# Nanobody mutations against a Pelagibacterium luteolum response regulator

The target is a response regulator receiver domain-containing protein from Pelagibacterium luteolum.

Target sequence: MIRVLYVEDESLLAISVEEVMESEGYRVQLAHDGDEGLELASSFNPQIIVTDYMMPRLDGLSMVRKLREAGVTVPVIVTTAVPEESLSPELQEQYDIYLGKPFTDAEIIDALRRFNVTV

Starting nanobody, numbered sequentially rather than by an antibody scheme: QVQLQESGGGLVQAGGSLRLSCAASRSLSLFIAMNWYRQPPGMQRELVATITVDGNTEYADSVKGRFTISRDRARNTVYLQMNSLKPEDTGVYYCNALLWSRSRGDFEQYWGQGTQVTVSS

Computed backbone of the complex, before any changes:
């Protein structure tokens, strides 16, 4: 199963989206903030990261920047209500796929399938 | 309480090979990345090779194609295979591991004591 680290601080949303991804055959690990995301990036060893952007203390794109600074190249989907065109070019380089909130079950699954990661 | 211990250094003639080992006292799964650095005589320590948790490897231009970083998760050990050695590769080689520190808001770095590599012409 493809391992997905899902970083989302809204618990009900996180559980709902986790269930959708698991029903499609992904192995999902939740993280509830960017610090937990960085801790789990090593121990869970995800093949895909799905992260919210606006989170307290360590936001999702700052989390990804820390991973990139360490040399990690795991593909990233950012989920956010912030319009993509309002993100700086520097921020846009941190993710591979933008997924605007609110998003449907089909949209998150289609985003995951765009990565050429096989079981 | 992370301890890193390098071994495998020594004297070798140019064109030769060495394999360095770095044994970790903790599971490699704790570290987001492990690195090899070297310090040539009279120079600053420089990054030589990286292996990340996701298996990505990167090399300094000066060693690309000659050196290979790898790991054995079961033995908690990272290796540096050094082929086609040149006198310029002489230096102290250090193992380094990165662990996220919530309290520091940055990666904490752990270092071994280093192992000497000397390449004679």
């Amino acid at each position: 199963m493809i391992r997905v680290l899902y970083v989302e601080d809204e618990s009900l949303l996180a559980i709902s989206v986790e269930e959708v991804m698991e029903s499609e055959g992904y192995r999902v690990q939740l993280a509830h903030d960017g610090d937990e995301g960085l801790e789990l990036a090593s121990s869970f060893n995800p093949q895909i990261i799905v992260t919210d952007y606006m989170m307290p203390r360590l936001d999702g794109l700052s989390m990804v920047r820390k991973l990139r600074e360490a040399g990690v190249t795991v593909p990233v989907i950012v989920t956010t209500a912030v319009p993509e065109e309002s993100l700086s070019p520097e921020l846009q380089e941190q993710y591979d796929i933008y997924l605007g909130k609110p998003f449907t079950d089909a949209e998150i699954i289609d985003a995951l399938r765009r990565f050429n990661v096989t079981v | 309480q992370v301890q890193l211990q390098e071994s495998g250094g020594g004297l070798v003639q140019a064109g030769g090979s060495l394999r360095l080992s770095c044994a970790a006292s903790r599971s490699l799964s704790l570290f987001i990345a492990m690195n090899w650095y070297r310090q040539p005589p009279g120079m600053q320590r420089e990054l030589v090779a990286t292996i990340t948790v996701d298996g990505n490897t990167e090399y300094a231009d000066s060693v690309k194609g000659r050196f290979t970083i790898s790991r054995d998760r079961a033995r908690n050990t990272v290796y540096l295979q050094m082929n086609s050695l040149k006198p310029e590769d002489t230096g102290v080689y250090y193992c380094n591991a990165l662990l996220w520190s919530r309290s520091r808001g940055d990666f904490e770095q752990y270092w071994g004591q280093g192992t000497q590599v000397t390449v004679s012409s």

All structures and binding effects described here are computed, not measured.

## CDR1 and neighbouring CDR2

Trial 1 introduces S29Q/I32N. Binder S29 hydrogen-bonds through its backbone to target S42 and S43, while I32 rests against target A41, S42, L67 and V72. The pair is predicted to weaken binding greatly. No reliable binding mode emerges. A polar asparagine probably suits this largely nonpolar patch poorly, although S29Q may contribute.

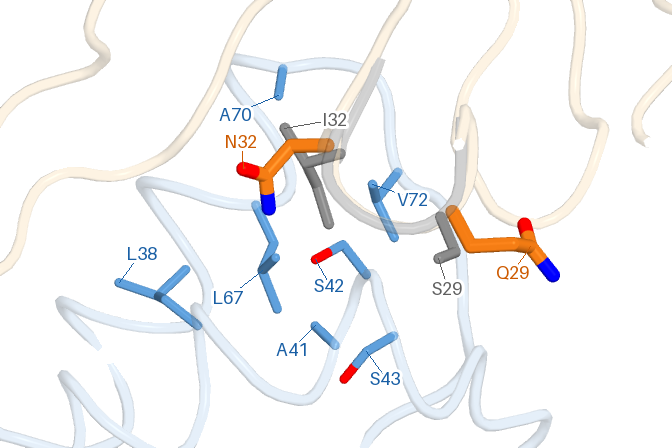
S29Q/I32N overlaid on the earlier pose near target S42, S43, L67 and V72, with old side chains gray, new ones orange and target residues blue. The close-ups each come from a single predicted structure, whose polar contacts are dashed; some don't hold up in repeat predictions, and the text doesn't count them.

Trial 2, I32L/N56E, changes the same isoleucine along with binder N56, which hydrogen-bonds to the backbone of target G71. The computed result is a large loss for binding. The complex cannot be placed with confidence. Leucine may have the wrong shape for the patch, or glutamate may fail because it cannot donate a hydrogen bond to a backbone carbonyl.

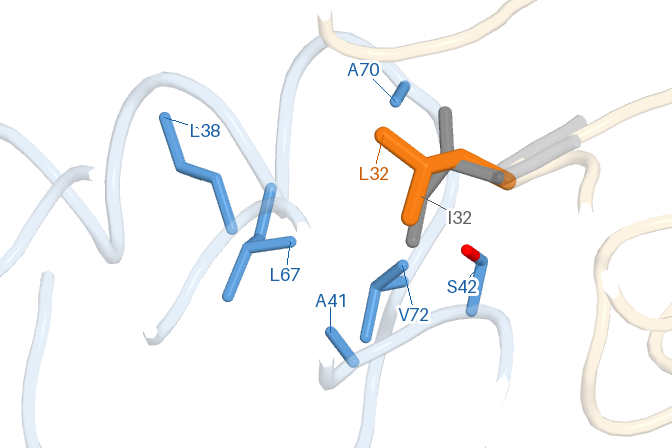
I32L beside target A41, S42, L67 and V72.

## CDR3 and the surface around target D35 and K66

Trial 3, L99R, replaces a binder leucine with no stable target contact. It emerges as a predicted winner and is carried into the working design. R99 makes no lasting contact either, but its neighbour W100 now lies against target D35. Any benefit is probably indirect, perhaps through the conformation of CDR3.

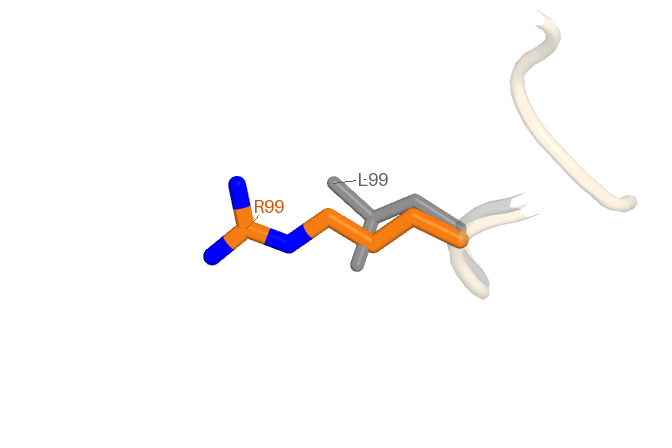
L99R, with no target residue close enough to draw.

Trial 4 combines N56H/F107L, altering the binder's link to target G71 and the ring that rests on target K66 and A70. The variant is expected to associate far less readily than the working design. Its position on the target is uncertain. Histidine may misalign the hydrogen bond, and leucine offers less surface than phenylalanine.

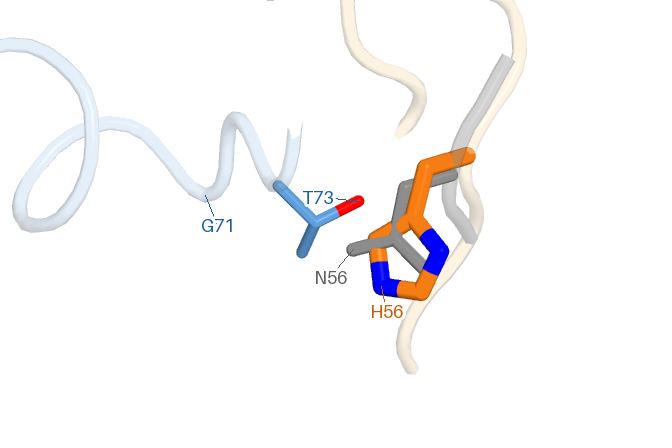
N56H overlaid on the earlier pose beside target G71 and T73.

Trial 5 tests R102I/G105S. Binder R102 contacts target D35 and forms a salt bridge with E39, while G105 only grazes target K66. Predicted binding is essentially unchanged, and neither mutation is kept. I102 lies against target D35 and E39, S105 hydrogen-bonds to D35, and binder D106 loses its salt bridge to K66. The new contacts may offset the lost ionic ones.

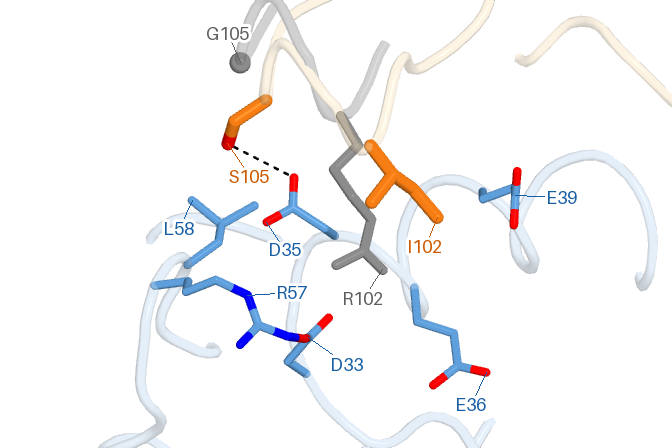
R102I/G105S near target D33, D35, E36 and E39.

## The rim around target S42

In trial 6, L30I/T52F, binder L30 starts with only a light touch on target S42, and T52 sits against target G71 and V72. The prediction is a large loss for binding. No dependable pose results. A phenyl ring plausibly crowds the target loop, though the effect of L30I cannot be separated.

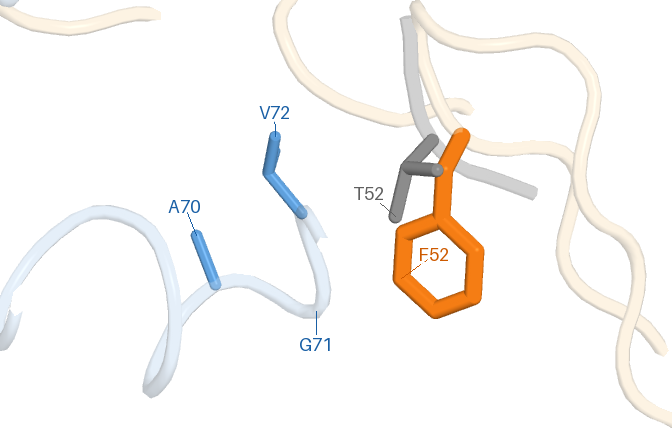
T52F beside target A70, G71 and V72.

Trial 7, L30Y/F107R, again changes the binder leucine near target S42, together with the ring on target K66 and A70. This pair is a predicted loser by a wide margin. The binding geometry is unresolved. Arginine would put positive charge beside K66, but the leucine tried at 107 is uncharged, so loss of the ring is a possible common cause.

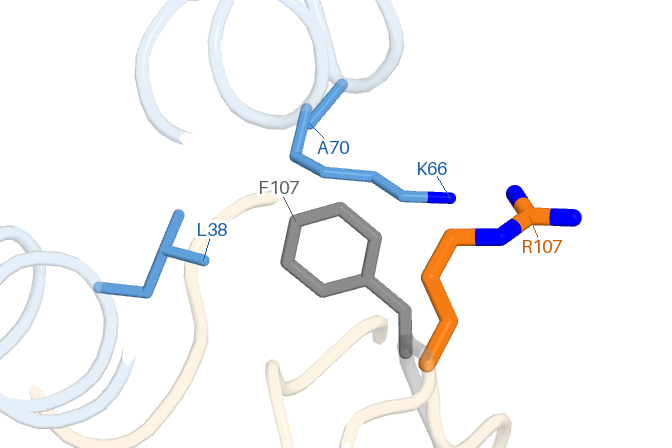
F107R overlaid on the earlier pose near target L38, K66 and A70.

Trial 8 makes V53S, at a binder valine touching target S42 and N45. The variant is expected to associate about as readily as the working design and is not retained. S53 still touches S42 and forms a backbone hydrogen bond to N45, while binder I32 gains contact with target A70. This polar rim appears not to need a hydrophobic partner.

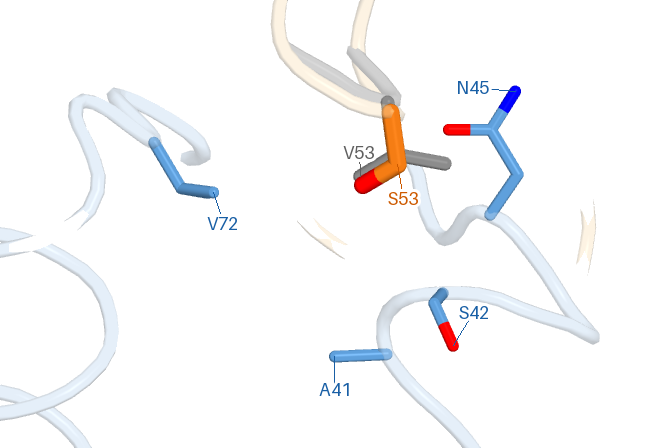
V53S near target A41, S42, N45 and V72.

Trial 9, S29G/R102E, changes the binder serine bonded to target S42 and S43 and the arginine paired with target E39. The mutations weaken predicted binding. G29 preserves the backbone bonds and binder I32 reaches target A70, but E102 loses the salt bridge and brings negative charge close to target D35. Repulsion is the likeliest cause, although glycine may also loosen CDR1.

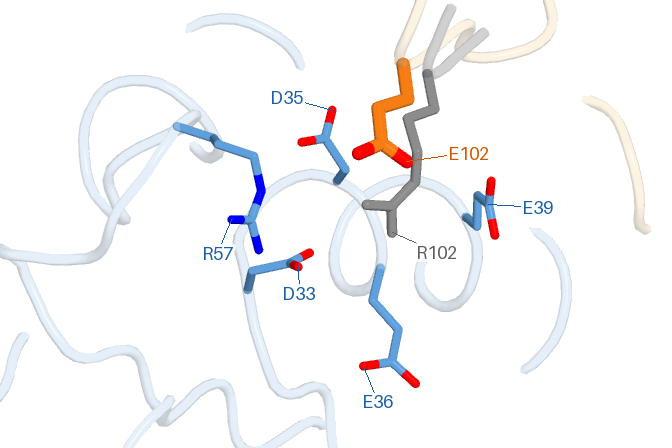
R102E among target D33, D35, E36, E39 and R57.

## CDR2 and the target loop from G71 to V74

Trial 10, T52I/F107L, replaces the binder residues resting on target G71 and V72 and on target K66 and A70. The modelled outcome is a large loss for binding. No convincing complex forms. Both crowding at 52 and removal of the ring at 107 echo earlier trials, and either could be responsible.

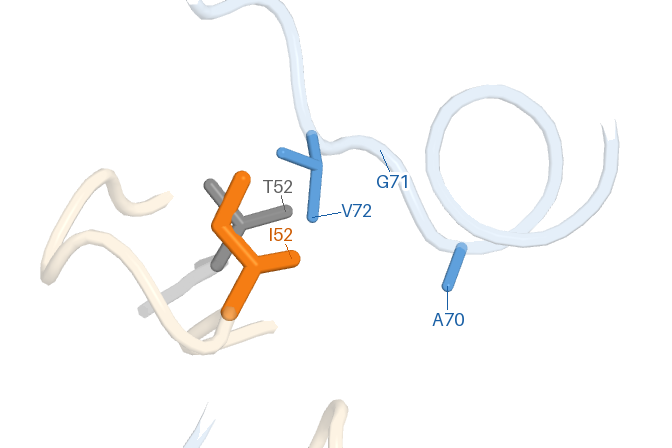
T52I beside target A70, G71 and V72.

Trial 11 pairs V53I/R102P, at the binder's contacts with target S42 and N45 and with target D35 and E39. The pair comes out as a predicted loser. I53 keeps the valine's contacts, while P102 touches both acidic residues without a salt bridge. Since isoleucine at 102 was tolerated alongside G105S, the cost may reflect uncompensated charge loss, proline's backbone constraint or added bulk at 53.

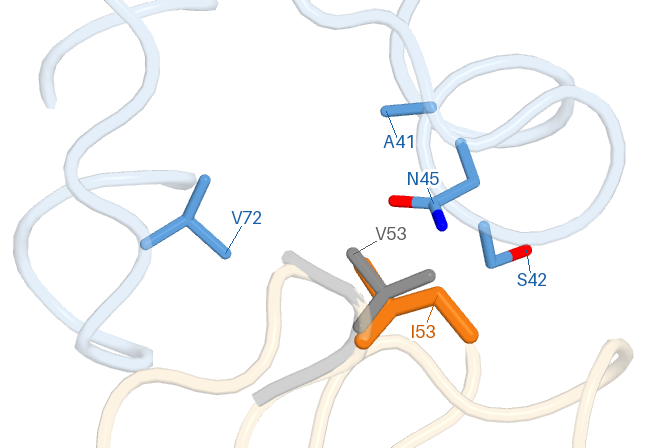
V53I near target A41, S42, N45 and V72.

Trial 12, T57I/R104L, alters binder positions in CDR2 and CDR3 that lack persistent target contacts. The variant is expected to associate more readily, and both mutations enter the working design. Neither new side chain engages the target consistently, so the contacts do not explain the gain.

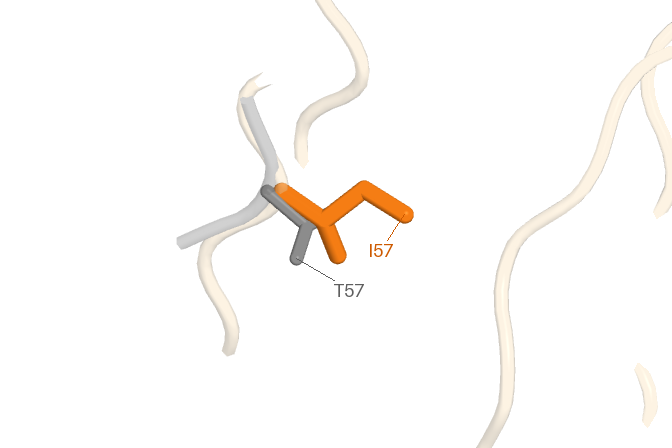
T57I, with no target residue close enough to draw.

Trial 13 introduces T52H/V53S, where the binder meets target G71 and V72 and target S42 and N45. Predicted binding weakens sharply. S53 behaves as before, and H52 touches G71 and hydrogen-bonds to the backbone of target A70. However, binder D54 loses hydrogen bonds to target T73 and the V74 backbone, and binder N56 loses contact with T73. Because V53S alone was neutral, the bulky histidine probably displaces CDR2.

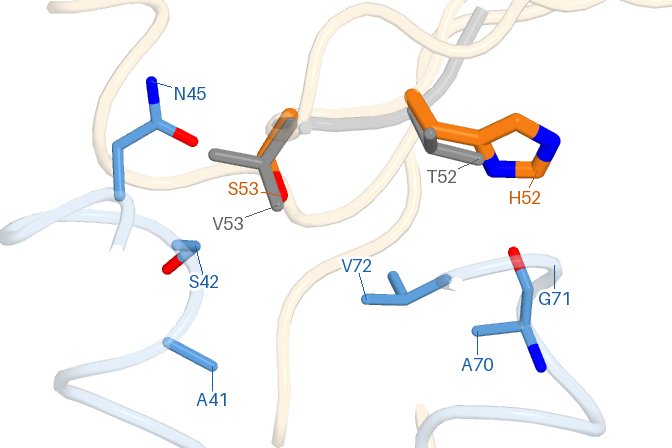
T52H/V53S near target S42, N45, A70, G71 and V72.

Trial 14, T52A/E58N, changes the same threonine against target G71 and V72, plus binder E58, which has no regular target contact. The computed result is a gain for binding, and both mutations are carried forward. A52 keeps the threonine's contacts, N58 stays unengaged, and binder I32 and A33 now reach target A70. A smaller residue at 52 may let the nanobody settle closer, though removing the charge at 58 could also help.

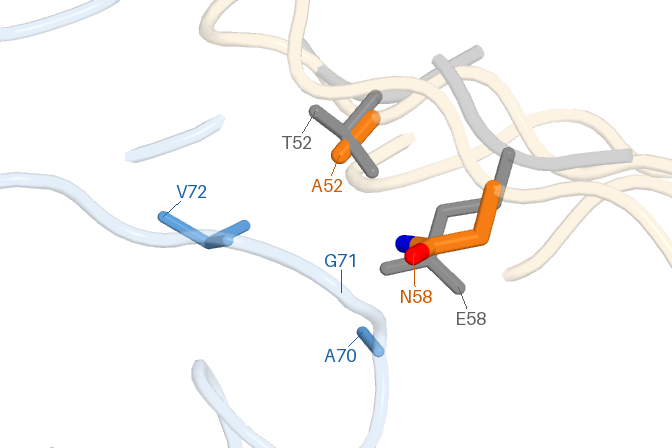
T52A/E58N near target A70, G71 and V72.

## Hydrogen bonds along CDR1 and CDR2

Trial 15, F31E, replaces a binder ring that only brushes target S42. It ranks as a predicted loser. E31 remains peripheral, while backbone hydrogen bonding to S42 shifts from binder S29 to L30 and I32. The phenylalanine may help shape CDR1, but these contacts do not clearly explain the loss.

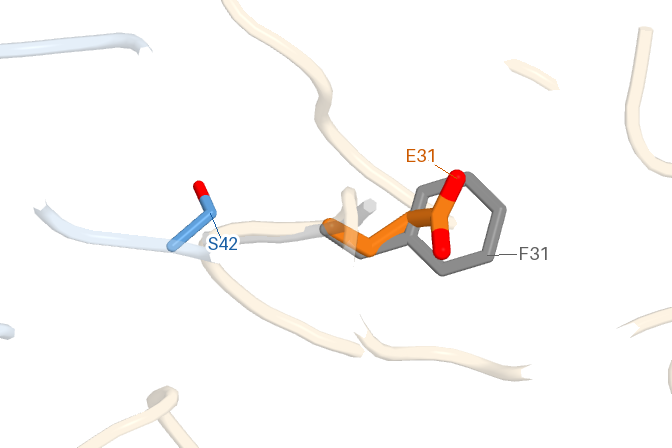
F31E beside target S42.

Trial 16 tests D54N/N56K. Binder D54 lies against target V72 and V74 and hydrogen-bonds to T73 and the T73 and V74 backbone, while N56 bonds to target G71 and touches T73. The variant is expected to associate less readily than the working design. N54 instead makes a backbone hydrogen bond to target N45, K56 only skims G71 and T73, and binder R102 approaches the like-charged target R57. Losing the hydrogen-bond network on the target loop probably accounts for the decline.

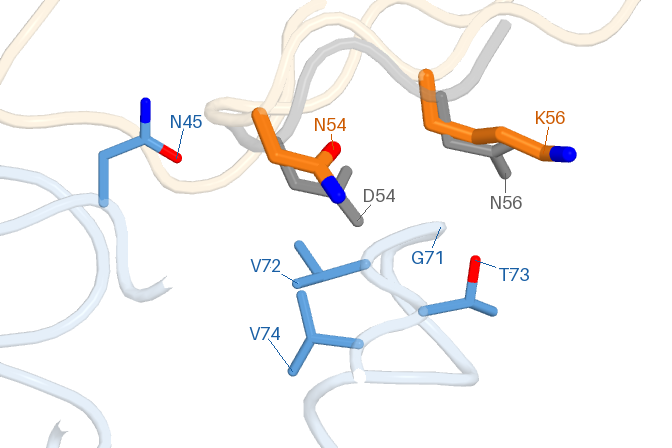
D54N/N56K near target N45, G71, V72, T73 and V74.

## The whole interface

The best design comes from trial 14 and carries T52A/T57I/E58N/L99R/R104L. It has a confidently modelled interface and is predicted to bind far better than the starting nanobody.

Final sequence: QVQLQESGGGLVQAGGSLRLSCAASRSLSLFIAMNWYRQPPGMQRELVATIAVDGNINYADSVKGRFTISRDRARNTVYLQMNSLKPEDTGVYYCNALRWSRSLGDFEQYWGQGTQVTVSS

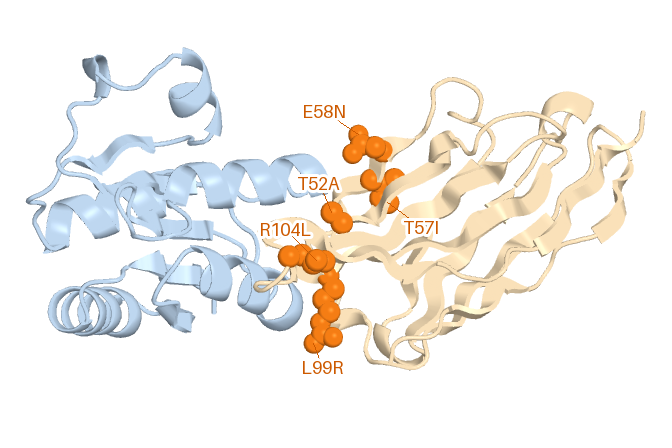
The final complex, with the target pale blue, the binder pale orange and side chains that differ from the start shown as orange spheres.

The predictions favor keeping the binder's nonpolar core contacts: I32 against target A41, L67, A70 and V72, and aromatic F107 over target K66 and A70. Every variant replacing either fares much worse, although each includes a second mutation. Binder W100, never mutated here, covers target L38, L58 and K66 and hydrogen-bonds to D35.

Along the target's G71 to V74 loop, the predictions favor a small residue at binder position 52, with D54 and N56 supplying hydrogen bonds. Position 53 accepts valine or serine, and S29 holds target S42 and S43 through its backbone. Charges are complementary, with binder R102 paired to target D33 and E39 and binder D106 to target K66, though these salt bridges appear replaceable. Improvements can also come from positions without direct contact, such as 99.

The changes to avoid, on these predictions, are bulk at binder position 52, negative charge facing the acidic patch around target D35, glutamate in place of binder F31, and substitutions that disrupt CDR2's hydrogen bonds to the target loop.